# Reading a nanobody interface on a PqqD family protein, one substitution at a time

The surface in question is mostly helical. On the target, W42, L43 and L47 offer greasy contact, with acidic E46 among them. Further along, L63 sits between two more acids, E62 and D66. A nearby loop adds D49 and R51, one negative and one positive. A binder here has to satisfy oily patches and charges side by side.

The target is a PqqD family protein from Lysobacter, possibly one domain of a longer chain. The binder is a nanobody, a single antibody domain that makes most of its contacts through three loops, CDR1 to CDR3. Everything below, structures and outcomes alike, is computed by a prediction model; no experiment has tested it.

Target sequence: MNADDSVRKADGVRWRPVPQAECLMVFSPHSGRIHWLALDTWLLFELCDGRNVDAVARGYAELAGDKLGGGDARARAERGLASLLGSRLIEAAPA

Starting nanobody sequence: DVQLVESGGGVVQPGGSLRLSCVASGYTLFADIAGWYRQAPGKEREKVAHITRSGALLYADSAKGRFTISRDESKNTVYLQMNSLRPEDTAAYYCRAWNVTGDLDYWGQGTLVTVSS

Structure prediction before any mutation:
């Protein structure tokens, strides 16, 4: 996954916030399962609207980075995006 | 045009509460993020609380447990409920609405909160 790749929510995925539990409930037709996204992964998922990986990582770092070093925030964002991709909750496309 | 207008600041005793409001005019709240920053005299501006378009809530450690951010979309308004206020919460509080891509980034002019006996 390259910094210029675009990321977006996978086709047919639906979601609902559960604010009292600080999580996002996501249903994927690809897995047939409900996925529960904790806050960090929820933030990354939300930002996957066709913007590139670099923009997602910058947005995540601004929102969550005051608890992390700048390099750590980016690495954490990239790991979270890889997890979302592996779960087929998002899709990536080259620039 | 978008304007963000804060209100609800004032002078309050330690342990007191205030509710700040931020009203967006001329434009609906369709930025990625809305939230609150504050700047105390002689200090850098710092994050207080944010709410995302989908409703994720993020708080600075200093605000957790005492402050609550919320949004009323029908009024184009974001709120900050501040409880158990301390003298170190004294600052100018600023509303911000922005996109992480940087193509939208609006700030209010600020509202002053003073916590003192």
């Amino acid at each position: 996954m390259n910094a210029d790749d675009s990321v977006r929510k996978a086709d047919g995925v639906r979601w609902r916030p559960v604010p009292q539990a600080e999580c996002l409930m996501v249903f994927s037709p690809h897995s047939g399962r409900i996925h529960w996204l904790a806050l960090d992964t929820w933030l990354l998922f939300e930002l996957c609207d066709g913007r590139n990986v670099d923009a997602v990582a910058r947005g995540y770092a601004e929102l969550a980075g005051d608890k992390l070093g700048g390099g750590d925030a980016r690495a954490r964002a990239e790991r979270g995006l890889a997890s979302l991709l592996g779960s087929r909750l998002i899709e990536a496309a080259p620039a | 045009d978008v304007q963000l207008v804060e209100s609800g600041g004032g002078v309050v005793q330690p342990g007191g509460s205030l509710r700040l409001s931020c009203v967006a005019s001329g434009y609906t709240l369709f930025a990625d993020i809305a939230g609150w920053y504050r700047q105390a005299p002689g200090k850098e501006r710092e994050k207080v609380a944010h709410i995302t378009r989908s409703g994720a809530l993020l708080y600075a450690d200093s605000a957790k447990g005492r402050f609550t951010i919320s949004r009323d979309e029908s009024k184009n308004t974001v709120y900050l409920q501040m409880n158990s206020l301390r003298p170190e919460d004294t600052a100018a509080y600023y509303c911000r609405a922005w996109n992480v891509t940087g193509d939208l980034d609006y700030w209010g002019q600020g509202t002053l909160v003073t916590v003192s006996s």

Residue numbers simply count along each chain as shown, not by an antibody numbering scheme.

In the starting design, CDR2 does much of the work: T52, R53 and S54 hydrogen-bond to the target's E46, while A56 and L58 pack against W42, L43 and L63. In CDR1, D32 pairs with R51 and I33 touches L63. In CDR3, R96 forms a salt bridge with E62, and W98 and V100 add packing. Framework residue K47 reaches E62 and D66. Each candidate below changes the parent, the best design so far.

## 1. D32V

Q: D32 sits in CDR1, near both a positive and a negative target residue. What happens when the substitution D32V removes its charge?

A: Predicted binding is essentially unchanged, and the parent stays. The binder's D32 forms a salt bridge with the target's R51 but also lies close to D49, which carries the same charge. V32 makes no steady contact at all. Losing an attraction and a repulsion together may roughly cancel out. Elsewhere, W98 gains a hydrogen bond to E62, while K47 loses its salt bridge with D66.

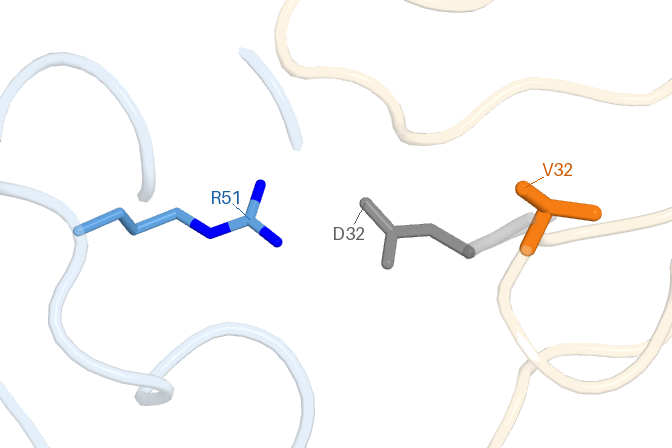
Close-up of D32V, with the old side chain in gray, the new one in orange and target residue R51 in blue. Here and below, any dashes link polar atoms that lie close in one sampled model; some don't hold up in repeat predictions, and the text doesn't count them.

## 2. L58K

Q: L58, in CDR2, faces target leucines. Can a lysine take its place, as L58K?

A: Predicted affinity falls, so the parent is kept. L58 packs on the target's L43 and L63. K58 gives up that packing and hydrogen-bonds to the backbone of L63 and A64 instead. H50 and V100 both pick up packing on L63, but K47 loses its contacts with E62 and D66. A likely reason is that a charged side chain is a poor substitute for an oily one beside leucines, even when it finds new hydrogen bonds.

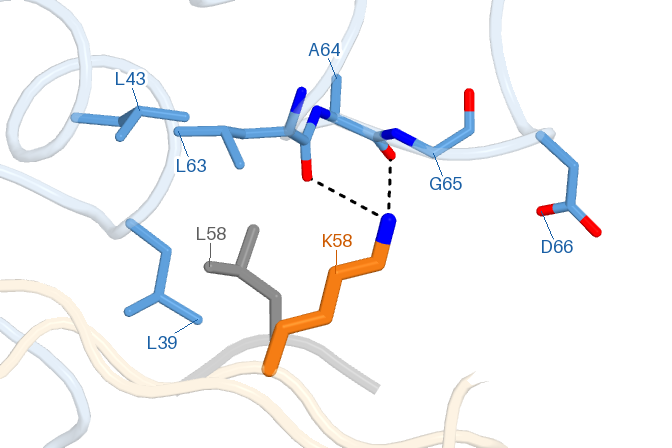
Close-up of L58K, with target residues L39, L43, L63, A64, G65 and D66.

## 3. T52R

Q: T52 is a small, polar CDR2 residue beside the target's E46. Would the positive charge of T52R pair well with that acid?

A: Predicted binding is sharply reduced, and the parent carries on. T52 hydrogen-bonds to E46 and packs against it. With R52 the model no longer settles on a trustworthy placement, so there are no new contacts to read. Opposite charges alone would favor arginine here, which suggests that its bulk is the difficulty.

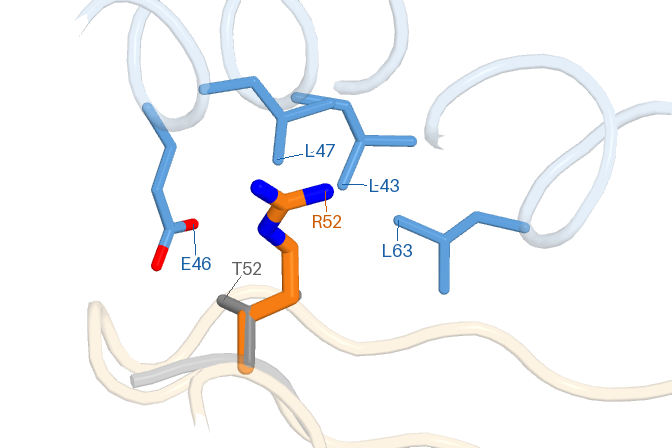
Close-up of T52R, laid onto the earlier design's pose, with target residues L43, E46, L47 and L63.

## 4. S54R + L57K

Q: Two CDR2 positions change together here: S54R, near W42 and E46, and L57K, at the edge by L39. How does the pair fare?

A: Predicted affinity falls steeply, leaving the parent in place. S54 hydrogen-bonds to the target's W42 and E46, and its backbone also bonds to E46; L57 makes only slight contact with L39. The candidate has no reliable predicted placement. Adding two positive charges to a partly oily area may be costly, but the pair cannot show which substitution matters more.

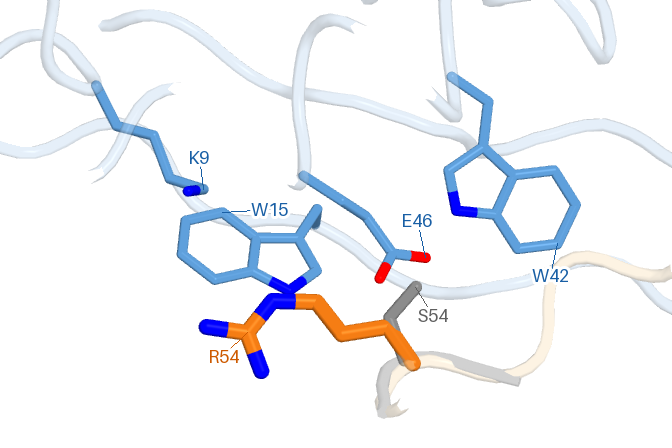
Close-up of S54R, with target residues K9, W15, W42 and E46.

## 5. S54G

Q: What if S54 loses its side chain altogether, as S54G?

A: Predicted binding holds level, so the parent remains. The side-chain hydrogen bonds to W42 and E46 disappear, while the backbone hydrogen bond to E46 persists. Glycine has no side chain to offer, so the serine's own polar contacts appear to contribute little to the prediction.

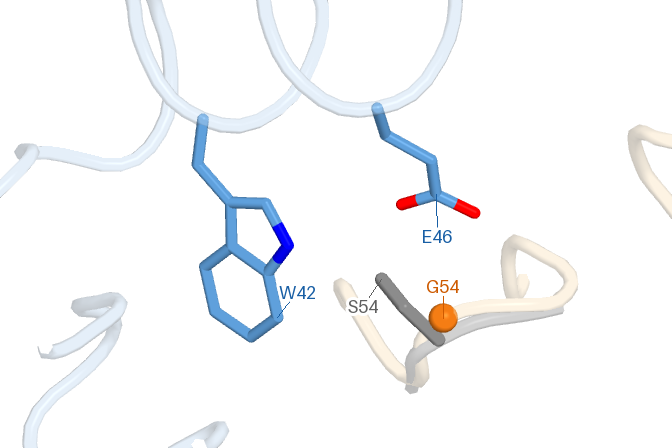
Close-up of S54G, with target residues W42 and E46.

## 6. T52Y + S54K

Q: This candidate enlarges two CDR2 residues at once, with T52Y and S54K. Does the surface accommodate them?

A: Predicted affinity drops by a wide margin, and the parent is retained. In the parent, both residues engage E46, and S54 also reaches W42. In the candidate the model finds no dependable arrangement for either new side chain. Crowding from the added size is a plausible cause, though the two effects cannot be separated.

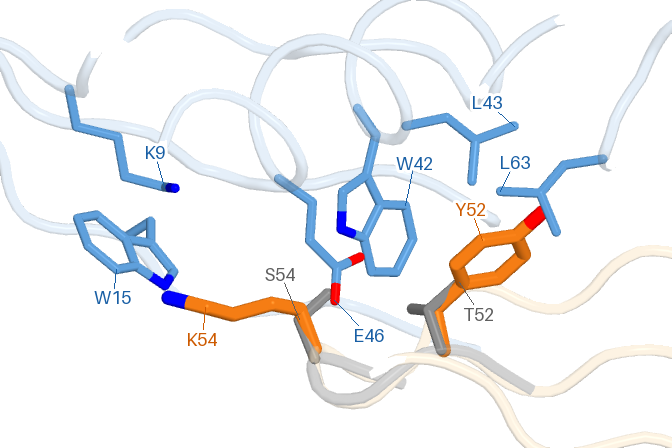
Close-up of S54K and T52Y, laid onto the earlier design's pose, with target residues K9, W15, W42, L43, E46 and L63.

## 7. I33V + R53K

Q: Both substitutions here are conservative: I33V trims an oily CDR1 residue, and R53K swaps one positive CDR2 residue for another. Is that enough to matter?

A: Predicted binding is improved, and this candidate becomes the new parent. V33 still packs on the target's L63, and K53 keeps the backbone hydrogen bond to E46. The changes appear in CDR3 and the framework: W98 gains a hydrogen bond to E62, V100 moves its packing from L47 to L63, and K47 loses its salt bridge with D66. The contacts do not clearly account for the gain, and neither substitution can claim it alone.

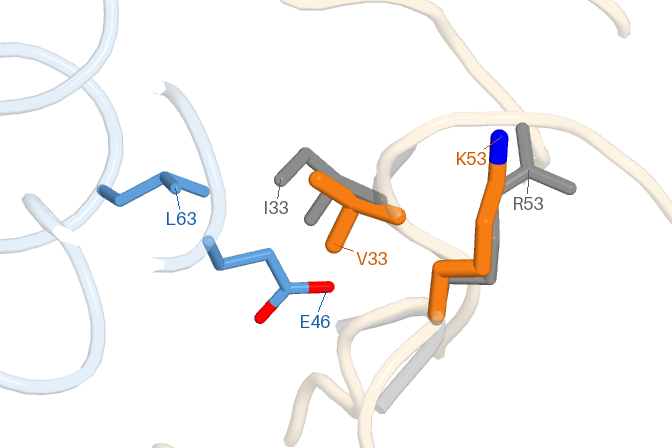
Close-up of I33V and R53K, with target residues E46 and L63.

## 8. D32N + K53S

Q: Starting from the new parent, D32N removes a charge from CDR1 and K53S removes one from CDR2. What does the pair do?

A: Predicted affinity falls heavily, so the parent stands. The binder shifts on the target. N32 packs on W42 in place of D32's salt bridge with R51, S53 makes no steady contact where K53 had its backbone hydrogen bond to E46, and S54 loses its packing on E46. The weakened hold on E46 may be part of the cost, but the share of each substitution is unknown.

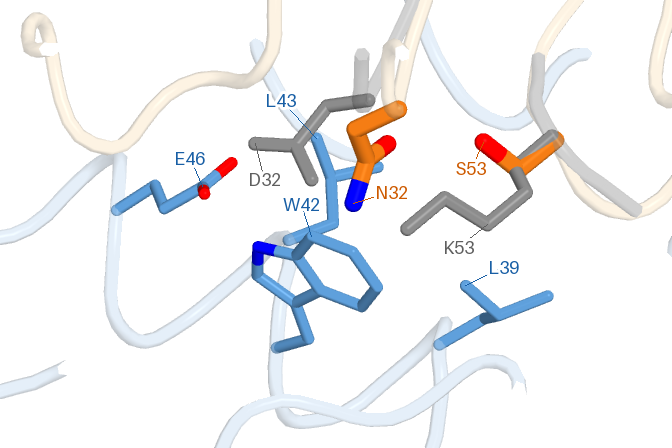
Close-up of D32N and K53S, with the old binder laid onto the new pose and target residues L39, W42, L43 and E46.

## 9. S54V

Q: Position 54 can lose its side chain. How about an oily one, with S54V?

A: Predicted binding is about the same, and the parent does not change. V54 drops the side-chain hydrogen bonds to W42 and E46 but keeps both its packing on E46 and its backbone hydrogen bond there. Valine is small and uncharged, and it seems to add no contact that would tip the balance.

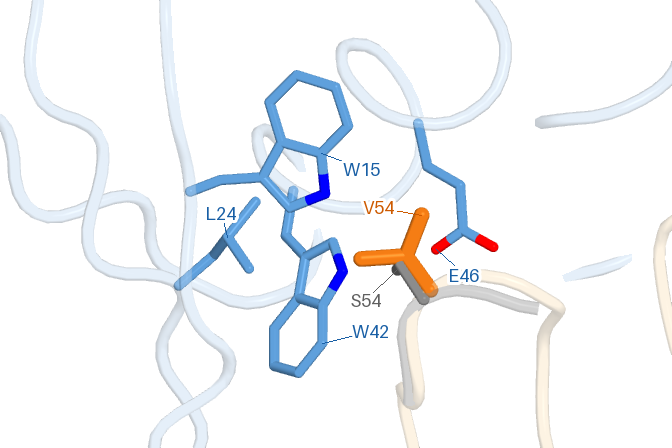
Close-up of S54V, with target residues W15, L24, W42 and E46.

## 10. T52K + W98V

Q: T52K puts a long, charged side chain in CDR2, while W98V shrinks a large aromatic in CDR3. Can the interface absorb both?

A: Predicted binding is greatly reduced; the parent goes forward. T52 and W98 hydrogen-bond to the target's E46 and E62 respectively, and the candidate yields no placement clear enough to show what replaces those bonds. Lysine's length at 52 is a reasonable suspect, but the loss of the aromatic ring may matter too.

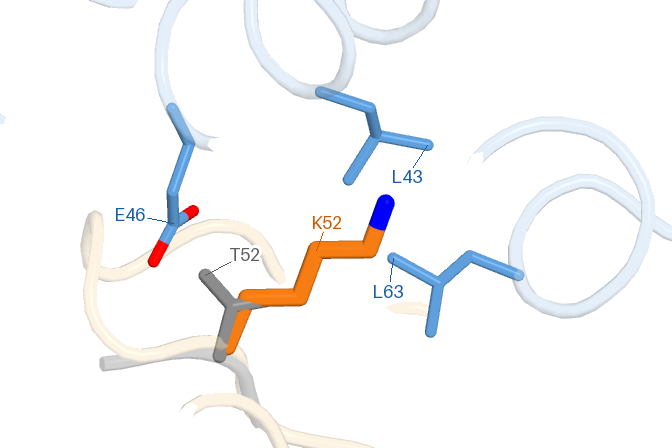
Close-up of T52K, laid onto the earlier design's pose, with target residues L43, E46 and L63.

## 11. D32Y + S54K

Q: What if CDR1 gains an aromatic through D32Y while CDR2 gains a charge through S54K?

A: Predicted affinity is far lower, and the parent holds its place. Y32 has no steady contact, so the salt bridge with R51 is gone. K54 packs on W15 and E46 and keeps its backbone hydrogen bond, but neighboring K53 loses its own. H50 and V100 gain contacts with L63 and R51. Placing a charge against an aromatic such as W15 may be unfavorable, though D32Y could also contribute.

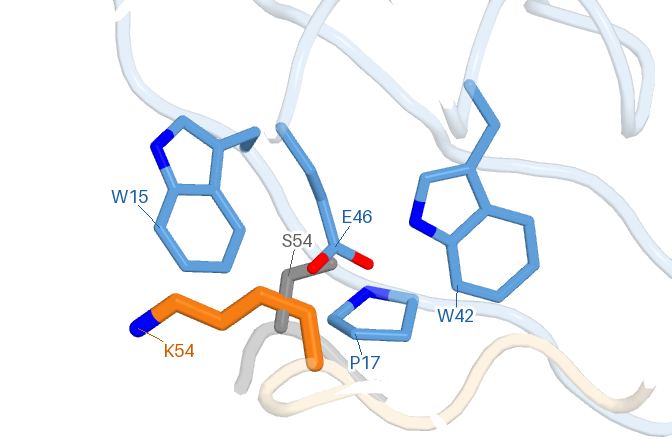
Close-up of S54K, with target residues W15, P17, W42 and E46.

## 12. K53I + L57Q

Q: This CDR2 pair trades character: K53I turns a charged residue oily, and L57Q turns an oily one polar. Does the swap pay?

A: Predicted binding is reduced, and the parent is unchanged. I53 retains the backbone hydrogen bond to E46, and Q57 has the same slight contact with L39 as L57 did. The one listed loss is D32's salt bridge with R51, yet D32V lost that as well with no predicted penalty. The contacts therefore leave this result unexplained.

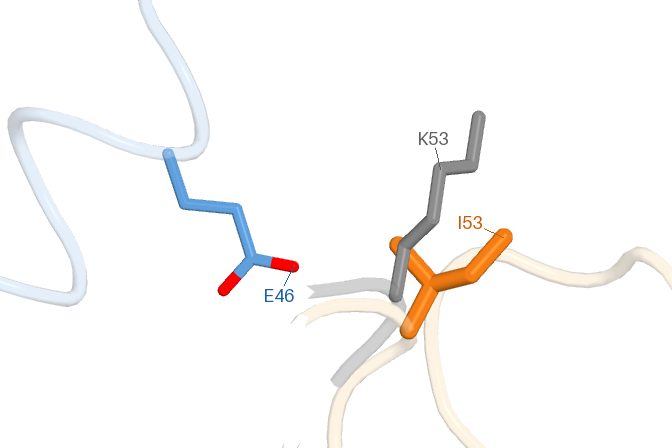
Close-up of K53I, with target residue E46.

## 13. W98F

Q: W98 in CDR3 hydrogen-bonds to the target's E62. What if W98F keeps an aromatic ring but gives up that bond?

A: Predicted affinity hardly moves, so the parent stays. F98 makes only marginal contact with E62. Since phenylalanine is also large and aromatic, that shared character may matter more here than the hydrogen bond.

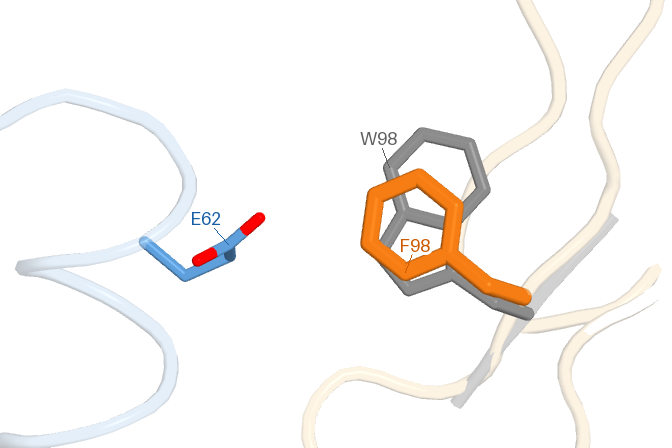
Close-up of W98F, with target residue E62.

## 14. T52Y + K53A

Q: T52Y adds an aromatic ring while K53A cuts back the residue beside it. Does the smaller neighbor make room?

A: Predicted binding is markedly reduced, and the parent is kept. T52 and the backbone of K53 both hydrogen-bond to E46 in the parent; the candidate gives no settled picture of either position. Tyrosine's size may again be the obstacle, with K53A a possible contributor.

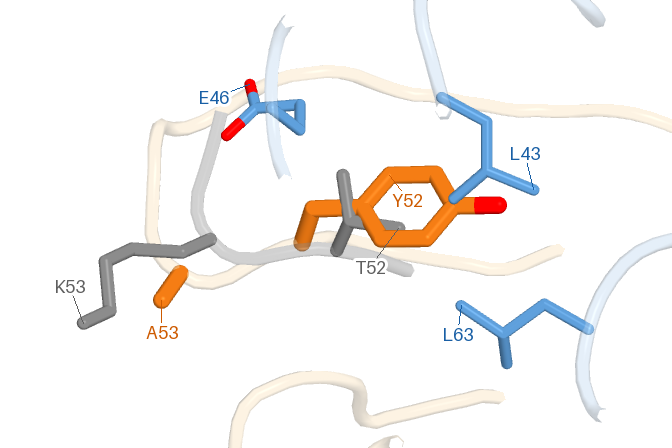
Close-up of T52Y and K53A, with target residues L43, E46 and L63.

## 15. T52D

Q: Aspartate is close to threonine in size. Is T52D a gentler change at this position?

A: No: predicted affinity falls dramatically, and the parent remains. T52's hydrogen bond to E46 has no confirmed replacement, because the model cannot place the candidate with confidence. Here charge is the likelier reason, as D52 would bring a second negative group toward E46.

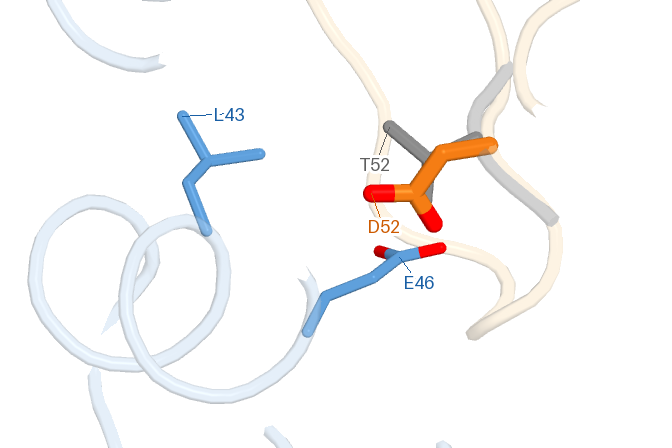
Close-up of T52D, laid onto the earlier design's pose, with target residues L43 and E46.

## 16. S54M

Q: What does a long, flexible, uncharged side chain do at position 54, as S54M?

A: Predicted affinity rises, and this candidate becomes the parent. M54 gives up the serine's side-chain hydrogen bonds to W42 and E46 but packs on W15, L24, F45 and E46, and its backbone hydrogen bond to E46 survives. Methionine is long and oily enough to reach hydrophobic target residues that serine does not touch, which plausibly explains the gain.

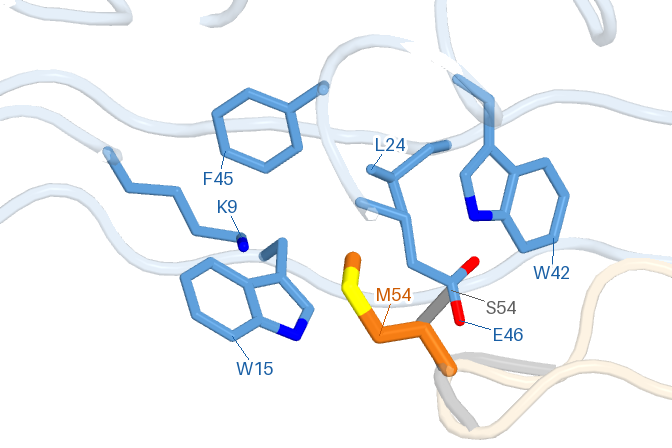
Close-up of S54M, with target residues K9, W15, L24, W42, F45 and E46.

## The best design

The overall best is the last parent, which carries I33V, R53K and S54M. Its predicted affinity is far higher than that of the starting design, and its predicted interface is confident.

Final nanobody sequence: DVQLVESGGGVVQPGGSLRLSCVASGYTLFADVAGWYRQAPGKEREKVAHITKMGALLYADSAKGRFTISRDESKNTVYLQMNSLRPEDTAAYYCRAWNVTGDLDYWGQGTLVTVSS

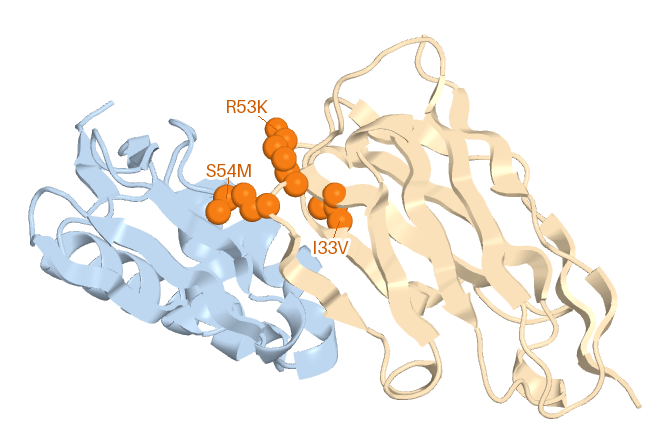
The whole final complex, with the target in pale blue, the binder in pale orange and the side chains that differ from the start shown as orange spheres.

## What this target wants from a binder

The predictions favor a CDR2 that sits closely against E46 and the oily residues around it. Position 52 is the strictest: keep the small, neutral threonine, since arginine and aspartate alone each cost a great deal, and lysine and tyrosine did badly in combinations. Position 54 rewards a long, oily side chain. Glycine and valine are neutral there, while lysine and arginine appeared only in pairs that fared badly, so avoiding positive charge is sensible but not proven.

Position 58 should stay oily to meet L43 and L63. At 53, lysine belongs to an improved pair, and serine, alanine and isoleucine all appeared in weaker ones, so keeping lysine is the cautious choice. Valine at 33 preserves the contact with L63, though its own benefit was never isolated.

In CDR3, position 98 accepts tryptophan or phenylalanine; valine was tried only alongside a harmful-looking change at 52. R96, never varied, offers a positive charge to E62. The D32 salt bridge with R51 looks dispensable by itself, given the neutral result for D32V. The broader lesson is that a new contact is not automatically a gain: what counts in these predictions is whether a side chain's size, charge and oiliness suit the part of the target it meets.